Biochemist: A phenylalanine in one of the target's loops stands out at this site, with an arginine and a proline following it. The target is an EVE domain-containing protein from Acidobacteriota, and the binder is a nanobody.

Target sequence: MPNYWFFLTDPEDYHLDELFAKKTEVWDGVLGSVAQKYLGAIRKGDKIIGYHTAPDKCVYAVLEATSEPYQNPELEQKNLVIKLRGVARFKRVVPLAELKANPLLKQMKLFKMFRPIAVSPLTSAEYQEIYRLGGLNSE

Starting nanobody: EVQLVESGGGLVQPGRSLTLSCAASGSTFDDKPMGWYRQAPGKQRELVAAINDFGITYADSVKGRFTISRDNAKNSIYLQMNSLRPEDTALYYCARLGVGKHDRVYWGQGTQVTVSS

This is the structural model for those sequences.
Amino acid sequence: MPNYWFFLTDPEDYHLDELFAKKTEVWDGVLGSVAQKYLGAIRKGDKIIGYHTAPDKCVYAVLEATSEPYQNPELEQKNLVIKLRGVARFKRVVPLAELKANPLLKQMKLFKMFRPIAVSPLTSAEYQEIYRLGGLNSE
Amino acid sequence: EVQLVESGGGLVQPGRSLTLSCAASGSTFDDKPMGWYRQAPGKQRELVAAINDFGITYADSVKGRFTISRDNAKNSIYLQMNSLRPEDTALYYCARLGVGKHDRVYWGQGTQVTVSS
């Protein structure tokens, strides 16, 4: 049974369309200690909601972990990375305002954090609601 | 090139107030994650306040005394510092915070705040 995660990315630094253009991408930019802790708990096959931060401010796509977390071979200090692939773009992007207004999503871990964290967990129910909002179950 | 320029630091007595400003240039930073950090002599740089899509965060040591704000039209963020204490003495840095695949941080050069009688 997979776990579910919410990943942030600045679309002006790395747009998730780049991930879909590649077969697999190493996600090697997660530097914060709390985000590193969450990244370390991801397992191959886990599902991920990909969110574009400002200027877009919307959930954009479903991703999947294609590896376990592993040590970045280019760094001596501890830094975990993970391989990802794009699973599907949402048929309709879901703006942040819509996520915040949805009573099924108001307890998301991300909304309870004091600072932005690039990786955070979702419950199965939260993942399924975002997936539905993005139009993937209706097609 | 992205540039961040802090201003508004100075020497003040305990209990007084200062407003720090940070103007960004080289790119539009509307609603980008931004923050104020500080580094006191002999200490590591620490977060003071941050602002992003999801809200505002303050370090416990400044909560209730400091206020971060943003003016997208001026491409700027501010830090209102009230009830200053000697332990607030530090070099204050503005930062634009990256997140995700390319977790880049852009730093300003800093502005000195000294709180001393």

Structural biologist: The structures are modeled, so every effect on binding is a prediction rather than a measurement. Numbering runs sequentially along each chain, without an antibody scheme.

Biochemist: What does the mutation G100L do in the nanobody's CDR3?

Structural biologist: G100 lies in light contact with target L8, T9, W27, G29, V30 and A118. Leucine is expected to reduce affinity. The candidate has no reliable modeled placement, so its contacts are unknown, but this enclosed spot probably lacks room for the side chain.

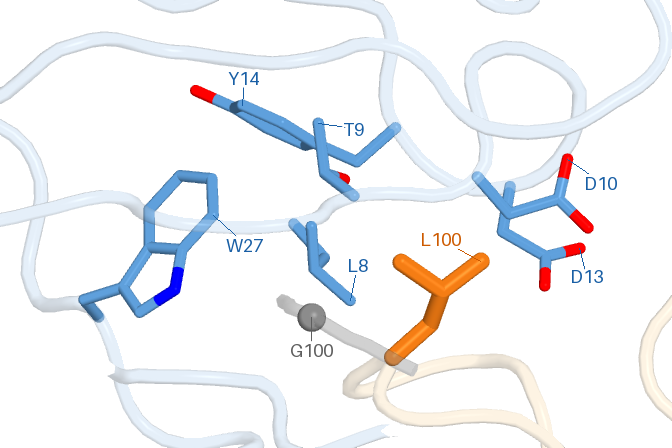
G100L is overlaid on the earlier design's pose near target L8, T9 and W27, with the old residue gray, the new one orange and target residues blue. Here and below, any dashes link polar atoms that lie close in one sampled model; the discussion ignores those that don't recur across predictions.

Biochemist: And D31L, in CDR1?

Structural biologist: D31 forms a salt bridge with target K57. Predicted affinity is about the same, so the starting design remains the current lead. Leucine only grazes target A54 and P55, which suggests the bridge is worth little, as is common near solvent.

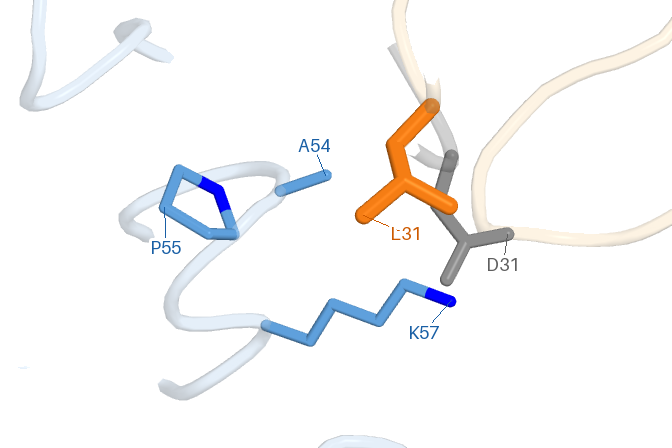
D31L is shown with target A54, P55 and K57.

Biochemist: How does D53E+L97W fare?

Structural biologist: D53, in CDR2, hydrogen-bonds to target Y51, K100 and the A54 backbone, and rests against K57 and L96. L97, in CDR3, has no consistent partner. This candidate is predicted to bind more tightly and becomes the current lead. E53 keeps the Y51 and A54 bonds and adds close contact with Y51, T53 and A54, while the backbone of binder F54 takes over the K100 bond. W97 lies against target R115. Glutamate's reach or tryptophan's broad ring could contribute, but they change together.

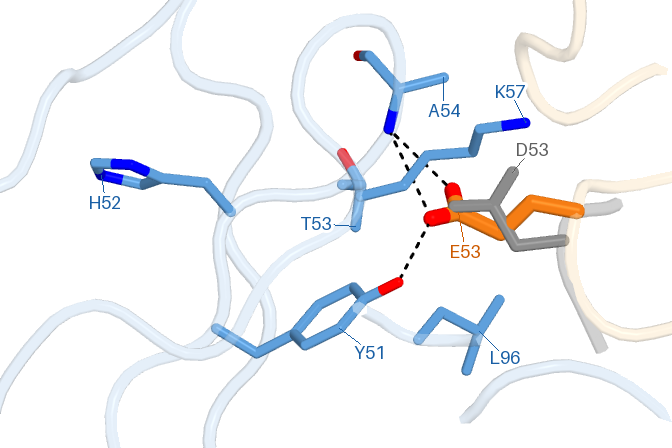
D53E is shown among target Y51, T53, A54, K57 and L96.

Biochemist: What about K101H, in CDR3?

Structural biologist: K101 runs along target Y14, E25 and W27 and pairs with D28. The result is a predicted loss. Histidine still meets Y14 and W27 and bonds to the D28 backbone, but the salt bridge goes, and binder H102 loses target D13 and Y14. Lysine's length and charge likely suit this aromatic, acidic patch.

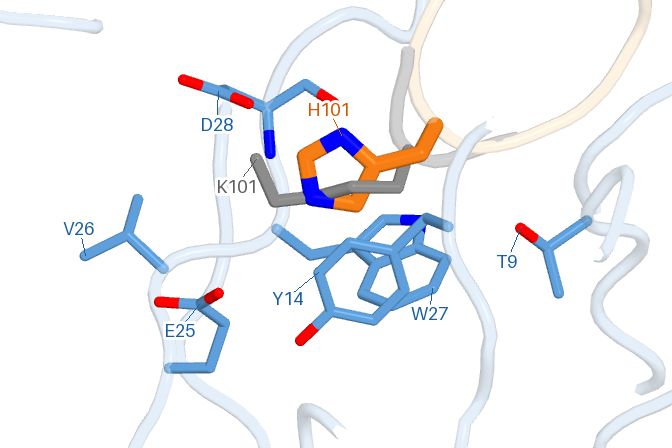
K101H is shown beside target Y14, E25, W27 and D28.

Biochemist: What happens with K32Y, in CDR1?

Structural biologist: K32 makes salt bridges to target D10 and E12 and a hydrogen bond to the A54 backbone. Tyrosine is expected to hurt. It offers just a hydrogen bond to D10, probably a poor substitute for a positive charge beside these acids.

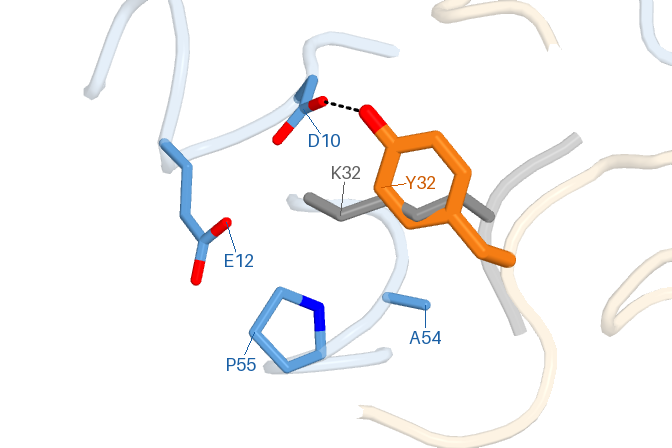
K32Y is shown with target D10, E12, A54 and P55.

Biochemist: And K32F?

Structural biologist: Starting again from the lysine that links target D10, E12 and A54, this candidate is predicted to bind more weakly. Phenylalanine leans on A54 and engages neither acid. Both aromatic replacements point to the missing charge, though their bulk may matter too.

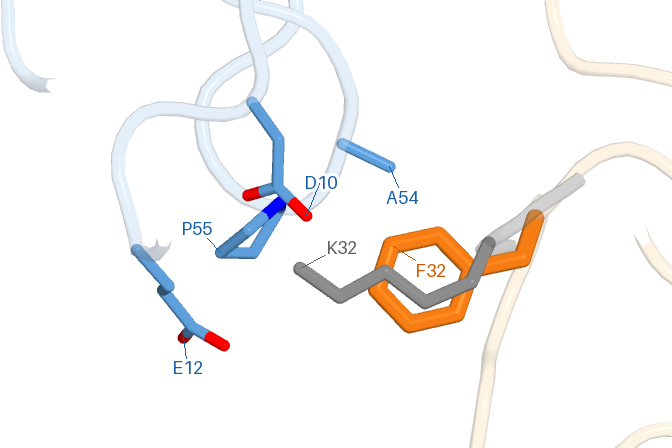
K32F is shown near target D10, E12, A54 and P55.

Biochemist: What does W97D do?

Structural biologist: W97 rests against target R115. Expected affinity hardly changes, and the current lead keeps tryptophan. Aspartate only brushes R115, forming no salt bridge despite the opposite charge. The ring's contact therefore seems dispensable in this setting.

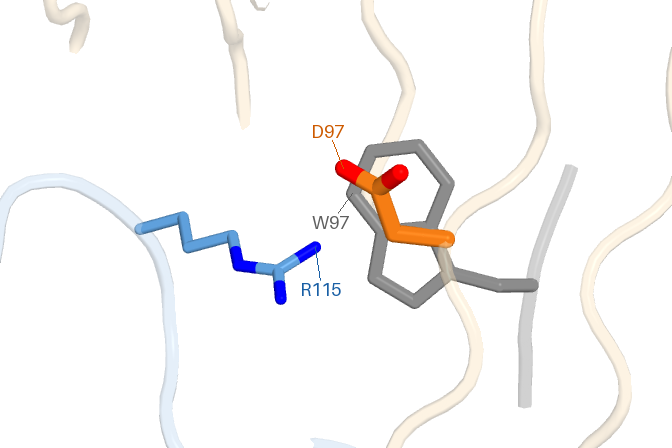
W97D is shown next to target R115.

Biochemist: How about D31S+E53D?

Structural biologist: D31 pairs with target K57, while E53 fits among Y51, T53, A54, K57 and L96. Together the mutations bring a large predicted loss. S31 has no salt bridge, and D53 keeps the Y51 and A54 hydrogen bonds but sits snugly only against K57. Binder L47 also loses target F114. Loosening neighboring contacts around K57 at once may be the cause, but neither mutation can take the blame alone.

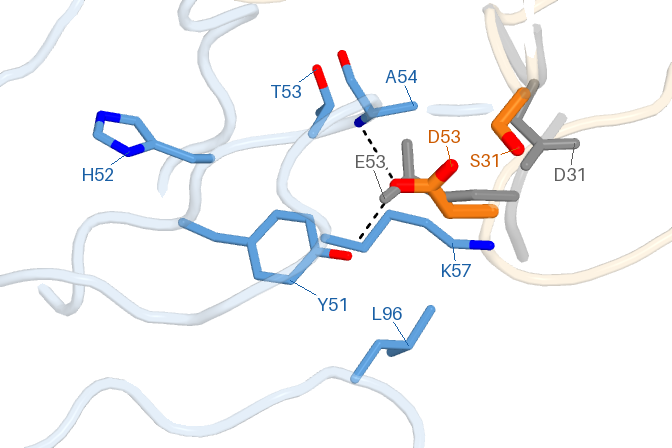
D31S+E53D is shown with target Y51, T53, A54, K57 and L96.

Biochemist: And D30K+E53D?

Structural biologist: D30, in CDR1, just skims target A54, and E53 has its usual contacts around Y51 and L96. The prediction is essentially unchanged, so the current lead stands. K30 remains peripheral, and D53 again keeps the Y51 and A54 bonds with less packing. Aspartate is thus tolerable here, perhaps because binder D31 is still present or because K30 compensates.

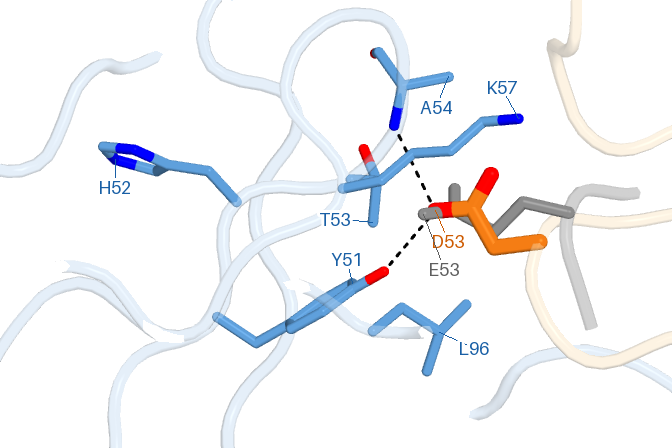
E53D is shown among target Y51, T53, A54, K57 and L96.

Biochemist: What comes of D31G+N52D?

Structural biologist: D31 bridges to target K57, and N52, in CDR2, contacts P116. Predicted binding stays about level, and neither mutation is kept. G31 and D52 make only glancing contact with target A54 and P116 respectively, and binder K32 loses its A54 bond. The K57 bridge again looks optional.

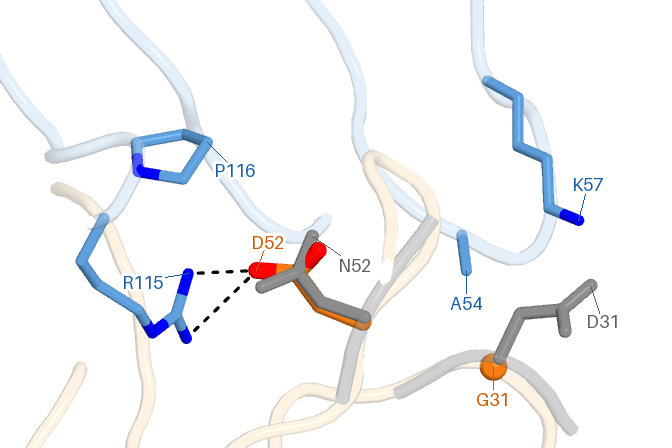
D31G+N52D is shown with target A54, K57, R115 and P116.

Biochemist: What about T57N, in CDR2?

Structural biologist: T57 sits against target F114, that loop phenylalanine, and hydrogen-bonds to its backbone. Asparagine is expected to enhance affinity and joins the current lead. It makes the same kinds of contact, while binder A50 now reaches F114 too. The amide may give a better bonding geometry, though the contacts alone do not establish that.

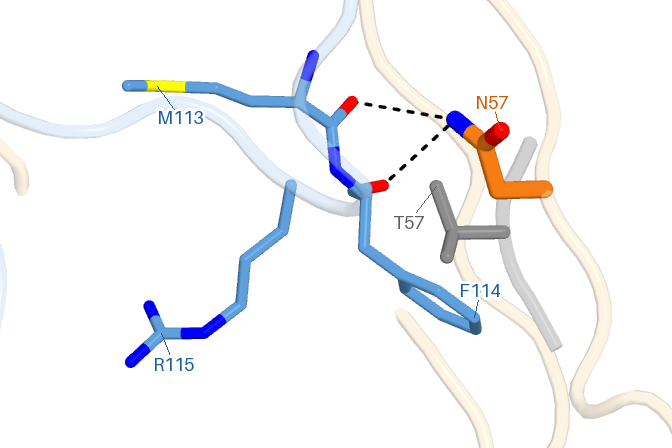
T57N is shown beside target M113, F114 and R115.

Biochemist: And N57I at the same position?

Structural biologist: N57 both touches target F114 and bonds to its backbone. With isoleucine, the nanobody is predicted to bind far more weakly. Contact with F114 persists, but the hydrogen bond disappears, as does binder A50's contact. Threonine and asparagine can both donate a side-chain hydrogen bond and isoleucine cannot, so the position probably needs a polar group despite its aromatic neighbor.

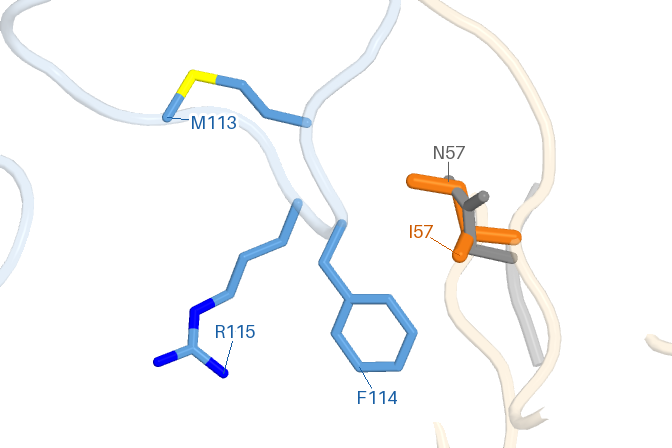
N57I is shown beside target M113, F114 and R115.

Biochemist: How does K32Y+W97L compare?

Structural biologist: K32 engages target D10, E12 and A54, and W97 contacts R115. This pair is expected to reduce affinity sharply. Y32 scarcely reaches D10, L97 only grazes R115, and binder R96 loses its own salt bridge to D10. K32Y alone is already a predicted loss, so disruption at the acidic patch is a likely cause. W97L may add to it, but the background now also carries N57.

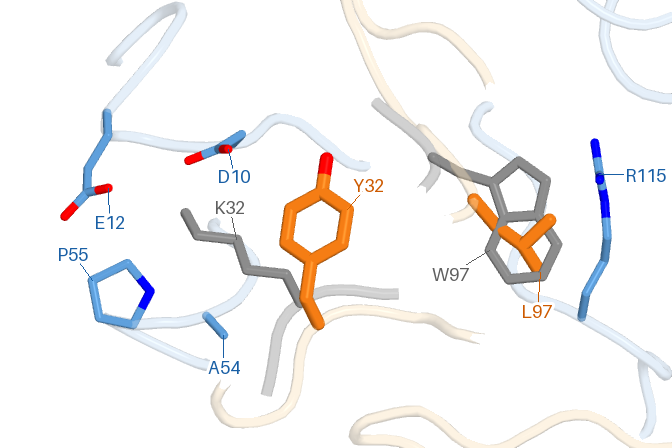
K32Y+W97L is shown with target D10, E12, A54 and R115.

Biochemist: What does G98V do, in CDR3?

Structural biologist: G98 has no lasting contact with the target. Valine gives a predicted gain, making this candidate the current lead. V98 meets target D13, and more of the loop engages: binder V99 reaches target I117, binder D103 reaches V30, and binder R104 forms a salt bridge with D13. Valine is much less flexible than glycine and may hold CDR3 in a suitable shape.

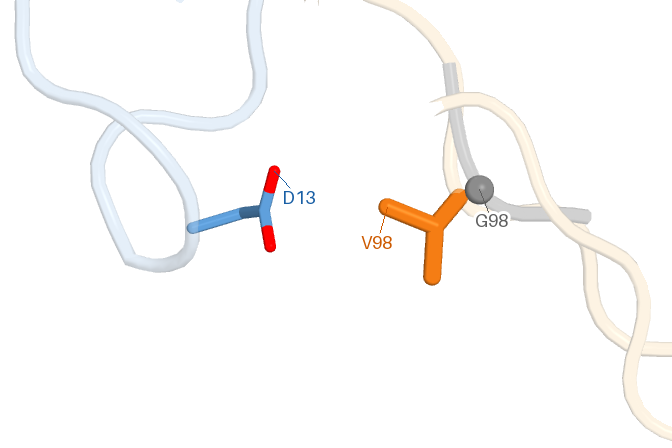
G98V is shown next to target D13.

Biochemist: And Y58A, in CDR2?

Structural biologist: Y58 is only at the fringe of target F114. No appreciable change in affinity is predicted, and tyrosine stays. Alanine is similarly marginal, while binder A59 settles against F114. The tyrosine ring apparently contributes little to the interface.

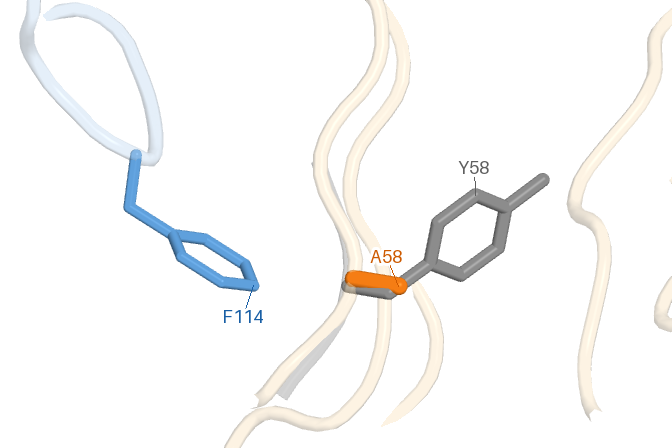
Y58A is shown near target F114.

Biochemist: What happens with D103F, in CDR3?

Structural biologist: D103 lies along target V30 and L31, bonding to the L31 backbone and, through its own backbone, to that of G29. The mutation is expected to hurt. Phenylalanine touches G29 and L31 without those bonds, and binder V99 and H102 lose target I117 and Y14 respectively. This stretch of backbone seems to prefer a small polar partner.

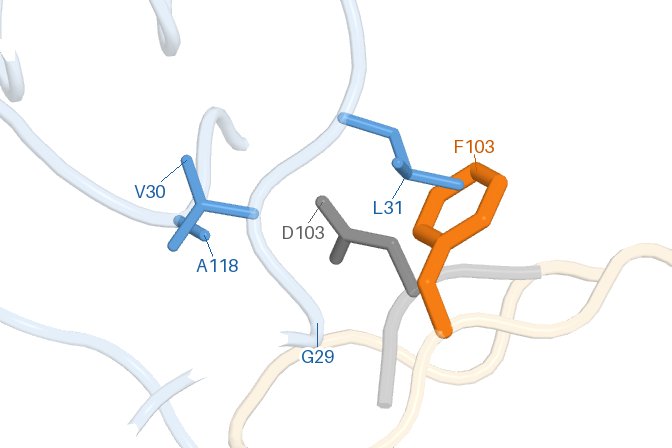
D103F is shown with target G29, V30, L31 and A118.

Biochemist: Which design is best overall?

Structural biologist: The one carrying D53E+T57N+L97W+G98V. It is predicted to bind far more tightly than the start, and its interface is modeled with confidence.

Final nanobody: EVQLVESGGGLVQPGRSLTLSCAASGSTFDDKPMGWYRQAPGKQRELVAAINEFGINYADSVKGRFTISRDNAKNSIYLQMNSLRPEDTALYYCARWVVGKHDRVYWGQGTQVTVSS

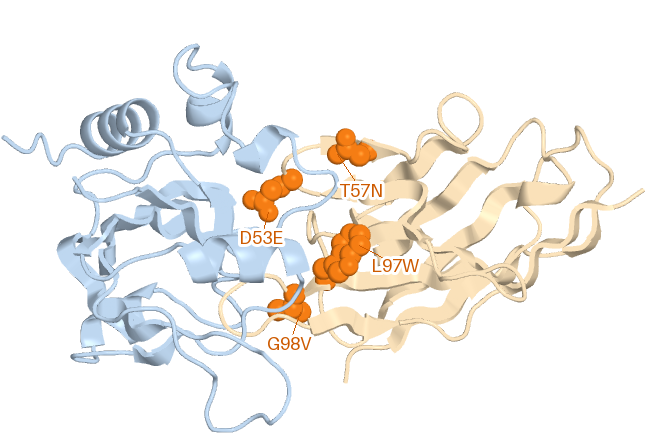
The whole final complex is shown with the target pale blue, the binder pale orange and the side chains of D53E+T57N+L97W+G98V as orange spheres.

Biochemist: So what does this target want from a binder?

Structural biologist: The predictions favor lysines facing its acids: binder K32 at target D10 and E12, and binder K101 along Y14 and W27 to D28. They favor polar partners for its loop backbones, with asparagine at binder position 57 against F114 and aspartate at 103 against L31. In CDR3, they prefer valine to glycine at 98, but glycine to leucine at the enclosed position 100.

Binder F54 fills a hydrophobic patch including target L8, Y51, L96, L110 and F111, although no candidate tests it. E53 and W97 are favored as a pair, with their separate shares unresolved, and binder positions 30, 31, 52 and 58 look more forgiving. The changes to avoid, by these predictions, are aromatic rings at 32, 101 or 103, bulk at 100, a purely nonpolar side chain at 57, and shortening E53 while also removing D31's charge.